# Editing an antibody Fv against a bacterial DUF982 domain-containing protein

The target was a bacterial DUF982 domain-containing protein: MPWGVEDAVKHTHKATTPALQALWVKVANTCLAHTGDEGRAIREANAVVARQVEHPHHIPPEQG

The starting Fv, with heavy (HC) and light (LC) chains each numbered sequentially: VH: QVQLQQWGAGLLKPSETLSLTCAVYGGSLRNHYWSWIRQPPGKGLEWIGEIYNRSTTKYNPSLKSRVTMSVDTSKNQFSLKVSSVTAADTAVYFCARLFEVNGLTPVWGKGTTVTVSS VL: QSVLTQPPSASGTPGQRVSISCSGSSSYIGNGDVWWYQQLPGTAPKLLIFDNNKRPSGVPDRFSGSKSGTSASLAISGLRSEDEADYYCAADDDITGLFVFGTGTKVTVL

Backbone model:
């Protein structure tokens, strides 16, 4: 079952931009295609998006 | 500066439907999670649910069968309905943007006290 | 059973360090992120810590967060009377994204 951008926002609170949502979708669907394991695919996509938010290469994170 | 104003009926009888509204001032509803949270007297916070943008909802599984959230885009408002209320639904209800996103701080409404008579 | 369990209370004298634990699971803390909220008496909560250990603008650096394994911790150093409040951890499920608050901890300044 391929996921779309609406699934990204259902499964993580960190995919808050179109770019992050697209990243989530790519990772989730790729992992699903390789493993057949939906839970694993979702966890991997969530982790990749979380790492991108923590370590953005293009936009610095907000300073507290 | 985003601000939230919330309102709704504060006194209900058992079996009625709780209806609360939260207006968003100084910002758009788009690209944010908008949440409802409740707190029974003397007890902790309970997340009720959220709506992303204007259409994607997620609800606390313990309440899911009785909860509906919606958005009125023309008024920049989001709403909560809880059907078939009982005394256990007596609480202060908050609307909120819970999450920090792109430098935008979370914001909470001031709360609405809802009492369900016994 | 609550998904995120906190001690019901914690206390200290002014200037001391107080730590509050939040016990979760692999799905709620281990593989995901933790938020902390402060609720002063009679007020709405406010965000204190996000993404495990980050502070929003305006939150003093004497508040710090950490996590290890399936547990998280909020530390308050230099305890002040104004820190007397209820503190809630929160987390989302690493698959469903369901959000949950912890059981809450009342901090008393002696």
């Amino acid at each position: 079952m391929p996921w779309g951008v609406e699934d990204a926002v259902k499964h993580t609170h960190k995919a808050t931009t179109p770019a992050l949502q697209a990243l989530w979708v790519k990772v989730a669907n790729t992992c699903l295609a390789h493993t057949g394991d939906e839970g694993r695919a979702i966890r991997e996509a969530n982790a990749v998006v979380a790492r991108q938010v923590e370590h953005p290469h293009h936009i610095p994170p907000e300073q507290g | 500066q985003v601000q939230l104003q919330q309102w709704g009926a504060g006194l209900l009888k058992p079996s009625e439907t709780l209806s609360l509204t939260c207006a968003v001032y100084g910002g758009s509803l788009r690209n944010h999670y908008w949440s409802w949270i409740r707190q029974p007297p003397g007890k902790g916070l309970e997340w009720i649910g959220e709506i992303y943008n204007r259409s994607t909802t997620k609800y606390n599984p313990s309440l899911k069968s009785r909860v509906t959230m919606s958005v009125d885009t023309s008024k920049n408002q989001f709403s909560l309905k809880v059907s078939s209320v009982t005394a256990a639904d007596t609480a202060v209800y908050f609307c909120a943007r819970l999450f920090e996103v792109n430098g935008l701080t979370p914001v909470w409404g001031k709360g609405t006290t809802v009492t369900v008579s016994s | 059973q609550s998904v995120l369990t906190q001690p019901p209370s914690a206390s200290g004298t002014p200037g001391q360090r107080v730590s509050i634990s939040c016990s979760g699971s692999s799905s709620y803390i281990g593989n995901g992120d933790v938020w902390w909220y402060q609720q002063l008496p009679g007020t709405a909560p406010k965000l204190l810590i996000f993404d495990n250990n980050k502070r929003p603008s305006g939150v003093p650096d004497r508040f710090s967060g950490s996590k290890s394994g399936t547990s998280a911790s909020l530390a308050i150093s230099g305890l002040r009377s104004e820190d007397e409040a209820d503190y809630y951890c929160a987390a989302d499920d690493d698959i469903t994204g369901l959000f949950v608050f912890g059981t809450g901890t009342k901090v008393t300044v002696l």

All structures, and all judgments of whether an edit helped, hurt or preserved binding, were computed rather than measured.

## Step 1: LC aspartate 94 to leucine

With LC aspartate 94 changed to leucine, predicted affinity went down. In CDR-L3, Asp94 had rested against target Arg43 and made a backbone hydrogen bond to target Asn46. The variant could not be placed reliably, so I can only suggest that an acid suited the neighbouring arginine better than a hydrocarbon did.

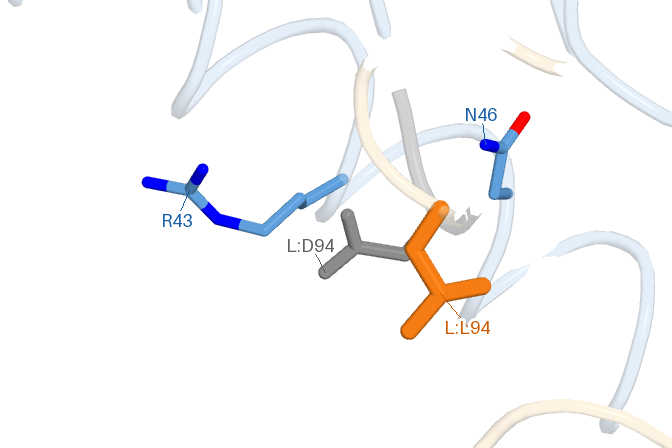
LC aspartate 94 to leucine, overlaid on the parent's pose, with the old side chain gray, the new one orange, and target Arg43 and Asn46 blue. Throughout, dashed lines are the polar contacts of just the one model drawn; only those that persist from model to model count as bonds in the text.

## Step 2: HC valine 101 to leucine

Carrying HC valine 101 to leucine, the binder was predicted to track the parent closely. The longer CDR-H3 side chain kept target Thr16 and reached Val53. Elsewhere, HC Tyr52 met target Thr16 and LC Asp94 formed a salt bridge with target Arg43, while LC Asp33 lost its packing against target Lys14. The extra contacts brought no net benefit, and valine stayed.

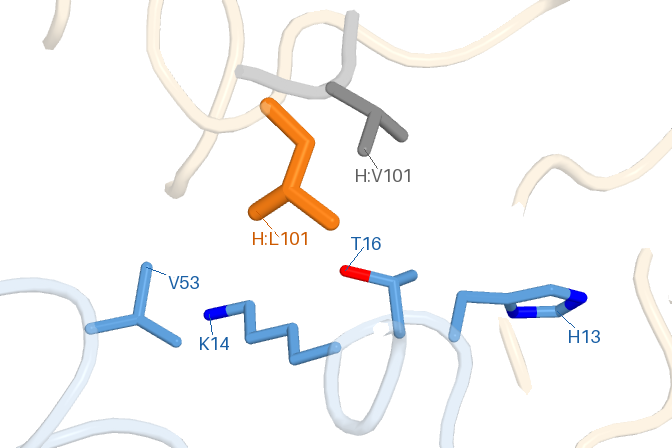
HC valine 101 to leucine, with target His13, Lys14, Thr16 and Val53.

## Step 3: HC threonine 56 to aspartate

For HC threonine 56 to aspartate, modelled affinity was essentially unaltered. This CDR-H2 threonine had lain against target Val9 and Lys10. An acid might have paired with that lysine, but the aspartate touched only Val9. HC Lys58 also stopped packing against target Lys10, while LC Lys54 settled against target Glu54. The edit was not kept.

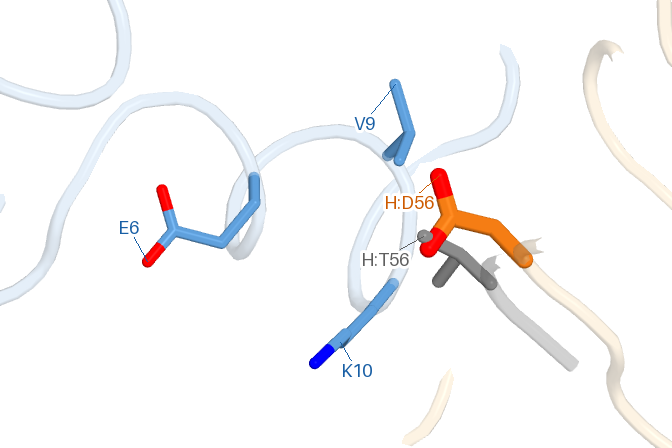
HC threonine 56 to aspartate, with target Glu6, Val9 and Lys10.

## Step 4: HC lysine 58 to glutamate

Given HC lysine 58 to glutamate, expected binding was diminished. From CDR-H2, the lysine had leaned on target Lys10 and hydrogen-bonded to its backbone. No dependable structure emerged for the variant, but a carboxylate cannot donate a hydrogen bond to a backbone carbonyl, which plausibly explains the loss.

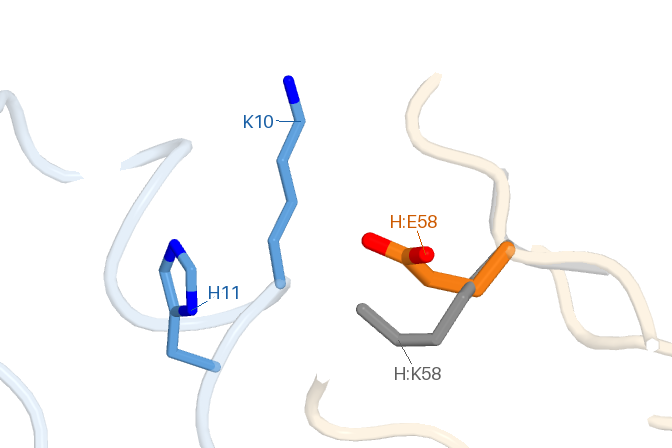
HC lysine 58 to glutamate, overlaid on the parent's pose, with target Lys10 and His11.

## Step 5: HC tyrosine 33 to glutamine

Consider HC tyrosine 33 to glutamine: relative to the parent, predicted affinity was lowered. The CDR-H1 tyrosine had packed against target Val9 and His13 and hydrogen-bonded to the backbone of Val9 and Thr12. Glutamine can form hydrogen bonds but has no broad, flat face, so lost packing was a likely cause, although the variant's binding geometry remained uncertain.

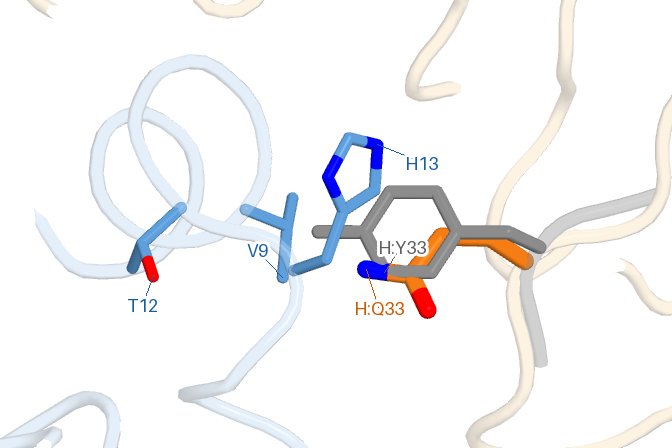
HC tyrosine 33 to glutamine, with target Val9, Thr12 and His13.

## Step 6: HC tyrosine 52 to asparagine

Under the edit of HC tyrosine 52 to asparagine, computed affinity fell sharply. This CDR-H2 tyrosine had covered target Val9 and hydrogen-bonded to target Gln21. There was no trustworthy pose to inspect, but a short polar amide was probably a poor substitute for a ring lying on valine.

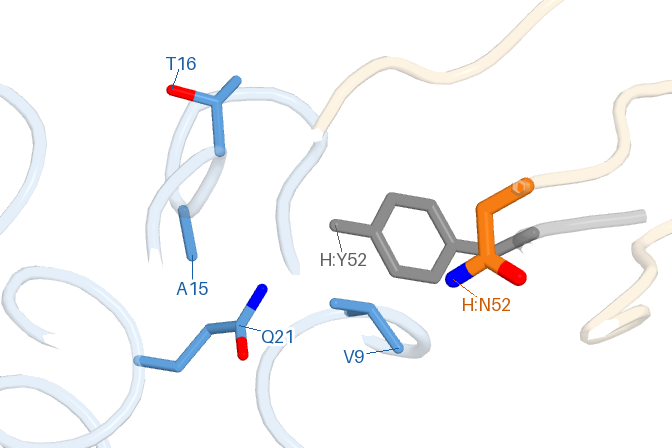
HC tyrosine 52 to asparagine, with target Val9, Ala15, Thr16 and Gln21.

## Step 7: HC lysine 58 to tyrosine

With HC lysine 58 to tyrosine included, the binder was predicted to fall far short of the parent. Again the complex was poorly defined. Since a neutral residue also hurt, charge reversal was not the only way to damage this position. I suspect the rigid ring could not reach the backbone of target Lys10 as the flexible amine had.

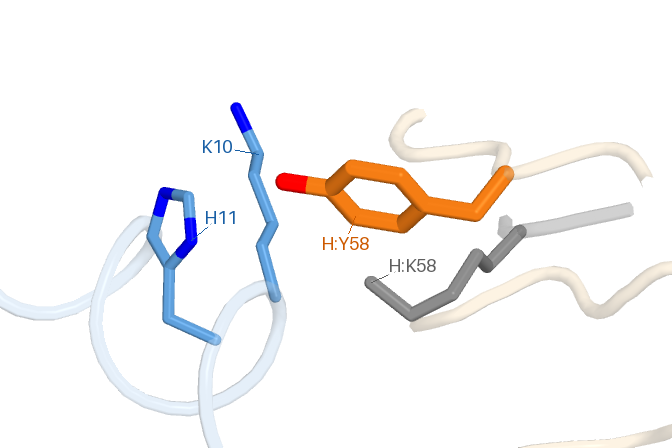
HC lysine 58 to tyrosine, with target Lys10 and His11.

## Step 8: HC tyrosine 33 to phenylalanine

For HC tyrosine 33 to phenylalanine, predicted affinity was greatly improved, and this variant replaced the starting design as the parent. Removing the hydroxyl gave up the hydrogen bonds to the backbone of target Val9 and Thr12, yet the ring held on to Val9 and His13 and added Thr16. LC Lys54 gained packing against target Glu54, and HC Lys58 lost packing against target Lys10.

Taken with the glutamine result, this suggested that the ring was what mattered. A hydroxyl must shed water to enter an interface, and its hydrogen bonds here may not have repaid that cost.

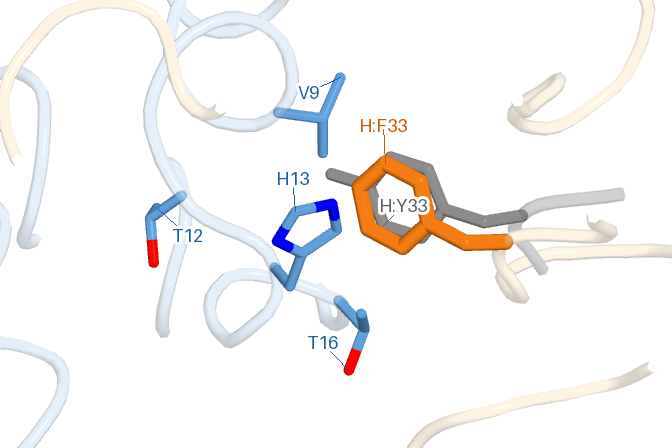
HC tyrosine 33 to phenylalanine, with target Val9, Thr12, His13 and Thr16.

## Step 9: LC aspartate 33 to glutamate

Given LC aspartate 33 to glutamate, expected binding was about the same. The CDR-L1 aspartate had formed a salt bridge with target Lys14, whereas the longer glutamate simply lay against it. LC Asp51 also paired with that lysine, which may have cushioned the exchange. The parent kept aspartate.

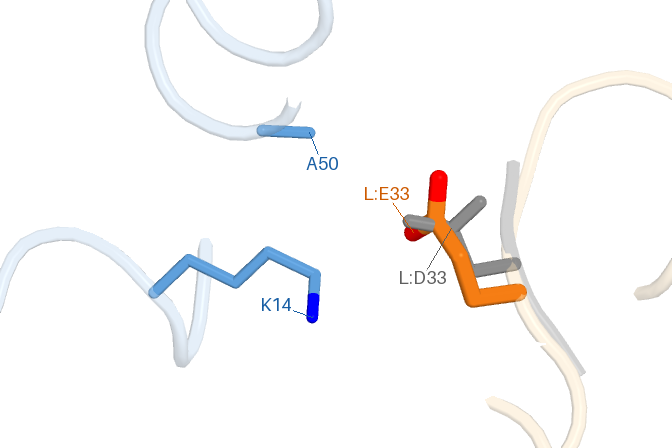
LC aspartate 33 to glutamate, with target Lys14 and Ala50.

## Step 10: HC tyrosine 52 to phenylalanine

Take HC tyrosine 52 to phenylalanine: modelled affinity was raised over the parent's, and the edit was carried forward. The hydrogen bond to target Gln21 disappeared, while the ring stayed on Val9 and picked up Thr16, which HC Val101 relinquished. Asparagine had done badly here, so the useful feature again appeared to be an aromatic face against the target's methyl groups.

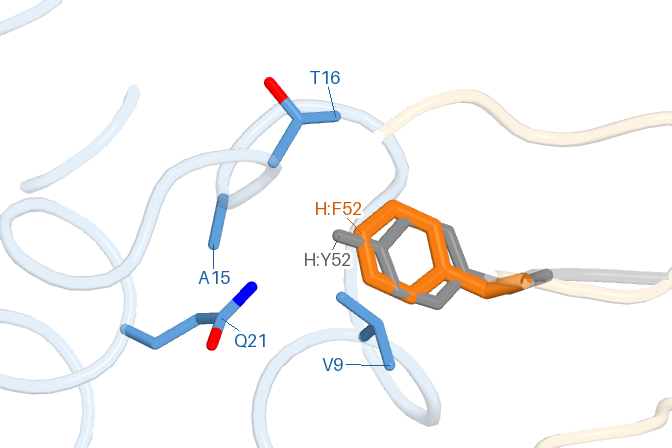
HC tyrosine 52 to phenylalanine, with target Val9, Ala15, Thr16 and Gln21.

## Step 11: HC phenylalanine 99 to histidine

With HC phenylalanine 99 changed to histidine, predicted affinity held steady. The new CDR-H3 ring still lay against target His13 and now hydrogen-bonded to it. HC Val101 gained contact with target Lys14 and Val53, and HC Asn102 bonded to the Val53 backbone, but LC Phe99 came away from target His13. Gains and losses may have cancelled, and the edit was set aside.

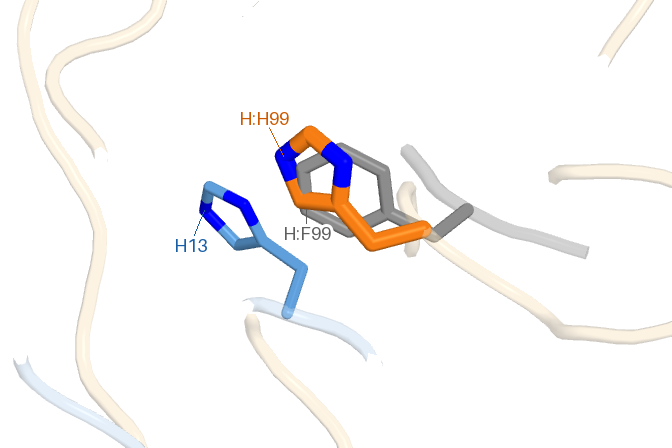
HC phenylalanine 99 to histidine, with target His13.

## Step 12: HC phenylalanine 99 to leucine

Carrying HC phenylalanine 99 to leucine, the binder was expected to stay level with the parent. Leucine preserved the packing against target His13, though LC Phe99 again lost its own. The HC position apparently needed no aromatic ring so long as it offered the histidine some surface. Phenylalanine remained.

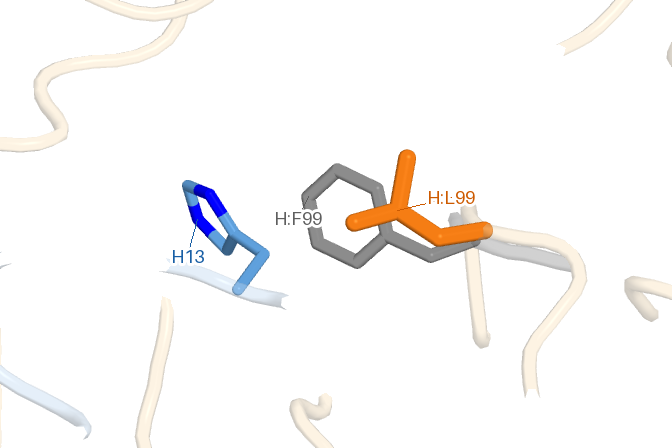
HC phenylalanine 99 to leucine, with target His13.

## Step 13: HC glutamate 50 to aspartate

For HC glutamate 50 to aspartate, computed affinity was compromised. The CDR-H2 glutamate had both hydrogen-bonded to target His13 and packed against it. Aspartate, one methylene shorter, kept only the bond, and a new hydrogen bond from HC Lys58 to the backbone of target Val9 did not compensate. With charge unchanged, reach and packing seemed to make the difference.

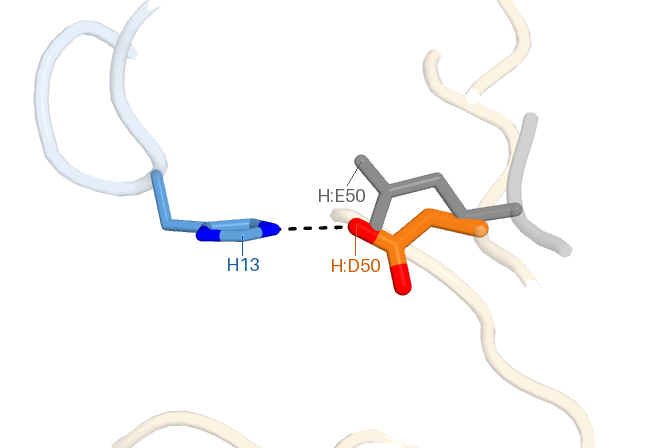
HC glutamate 50 to aspartate, with target His13.

## Step 14: HC lysine 58 to aspartate

Given HC lysine 58 to aspartate, expected binding was severely diminished. The hydrogen bond to the backbone of target Lys10 was gone, and the short acid only grazed Val9 and Lys10. Glutamate, tyrosine and aspartate had now all hurt, whereas the lysine's packing had been lost in steps 3 and 8 without evident harm. That pointed to its long reach and donor amine.

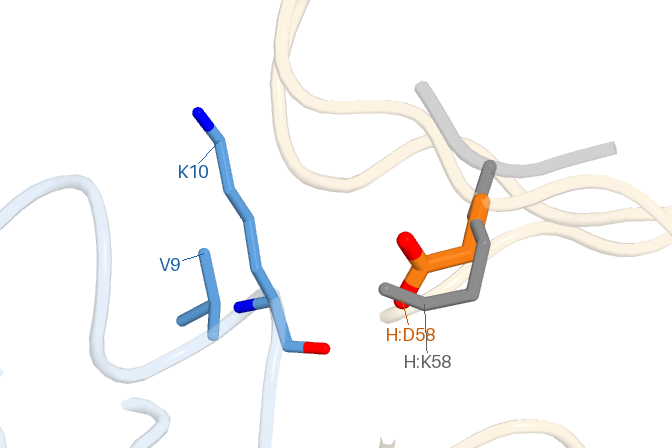
HC lysine 58 to aspartate, with target Val9 and Lys10.

## Step 15: LC aspartate 33 to glutamate

Consider LC aspartate 33 to glutamate again, now in a parent carrying HC Phe52: predicted affinity was neither appreciably raised nor lowered. As before, the salt bridge with target Lys14 gave way to simple packing. Either acid seemed acceptable, and aspartate was retained.

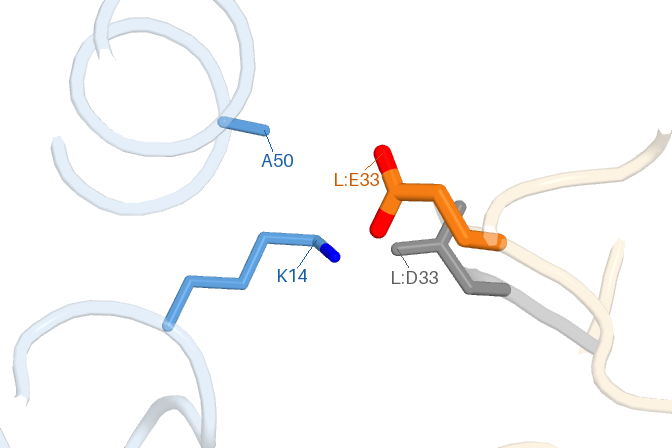
LC aspartate 33 to glutamate, shown beside target Lys14 and Ala50.

## Step 16: LC glycine 97 to alanine

Under the edit of LC glycine 97 to alanine, modelled affinity went up, and the variant became the parent. The CDR-L3 glycine had made only glancing contact with target Lys10, His11 and His13. Alanine sat against His11, with no contacts changing elsewhere. Its methyl group probably filled a small gap, and it may also have made the loop less flexible.

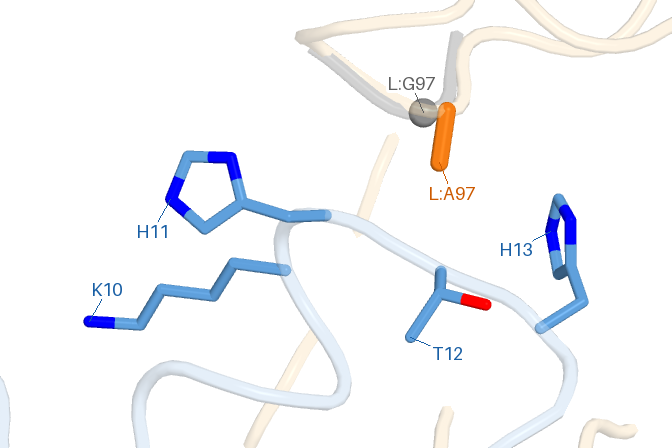
LC glycine 97 to alanine, with target Lys10, His11, Thr12 and His13.

## Step 17: LC aspartate 92 to phenylalanine

With LC aspartate 92 to phenylalanine included, the binder was predicted to underperform the parent by a wide margin. The CDR-L3 aspartate had both touched target His13 and hydrogen-bonded to it, and phenylalanine kept only the packing. LC Phe99 also lost its contact with that histidine, and LC Lys54 its packing against target Glu54. Besides removing a polar partner, the bulky ring may have crowded the site.

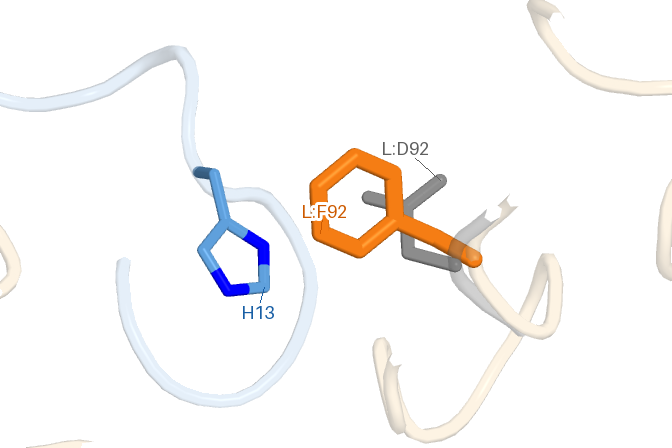
LC aspartate 92 to phenylalanine, with target His13.

## Step 18: LC aspartate 51 to valine

For LC aspartate 51 to valine, predicted affinity was badly compromised. This CDR-L2 position traded its salt bridge with target Lys14 for a hydrophobic contact with target Val53. Unlike the glutamate edit at LC 33, this one removed a negative charge beside the lysine, which may explain why it cost so much more.

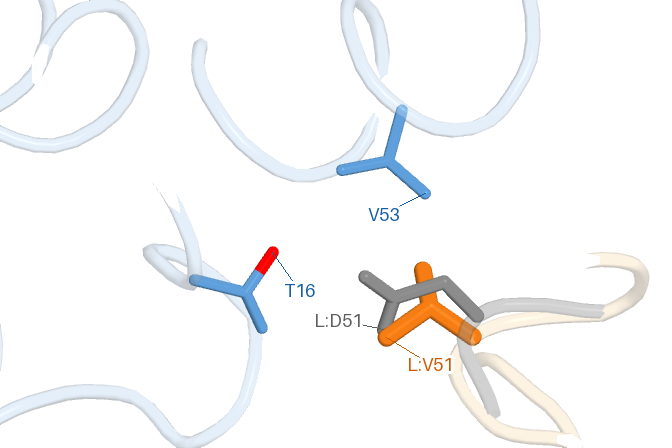
LC aspartate 51 to valine, with the parent overlaid on the variant's pose, beside target Thr16 and Val53.

## The final design and what the target wants

The best design overall was: VH: QVQLQQWGAGLLKPSETLSLTCAVYGGSLRNHFWSWIRQPPGKGLEWIGEIFNRSTTKYNPSLKSRVTMSVDTSKNQFSLKVSSVTAADTAVYFCARLFEVNGLTPVWGKGTTVTVSS VL: QSVLTQPPSASGTPGQRVSISCSGSSSYIGNGDVWWYQQLPGTAPKLLIFDNNKRPSGVPDRFSGSKSGTSASLAISGLRSEDEADYYCAADDDITALFVFGTGTKVTVL

It combined HC tyrosine 33 to phenylalanine, HC tyrosine 52 to phenylalanine and LC glycine 97 to alanine. Its interface was confidently modelled, and it was predicted to bind far better than the starting Fv.

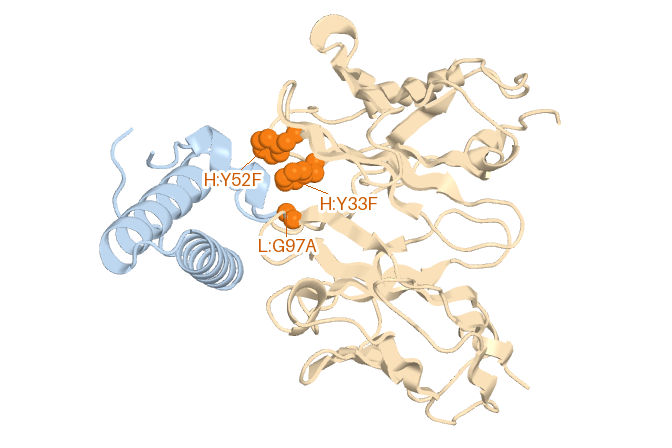
The whole final complex, with the target pale blue, the binder pale orange and the side chains that differ from the start as orange spheres.

Over target Val9 and Thr16, the predictions favored aromatic rings without hydroxyls at HC 33 and HC 52. Around target His13, they favored hydrogen-bonding acids, glutamate at HC 50 and aspartate at LC 92, while HC 99 accepted phenylalanine, histidine or leucine. They also favored lysine at HC 58 for the backbone of target Lys10, alanine at LC 97 against target His11, and aspartates at LC 51 and LC 94 facing target Lys14 and Arg43, respectively. Either acid served at LC 33.

LC Ile95, against target Gly39, Ile42 and Arg43, LC Lys54, paired with target Glu54, and LC Phe99, on target His13, also lined the interface but were never varied.

The predictions argued against replacing the HC 33 and HC 52 rings with polar amides, shortening HC Glu50, substituting HC Lys58, or making the acids at LC 51, 92 and 94 hydrophobic. Extra contacts alone were a poor guide. What the predictions favored were small adjustments to nonpolar packing that left the charged partners in place.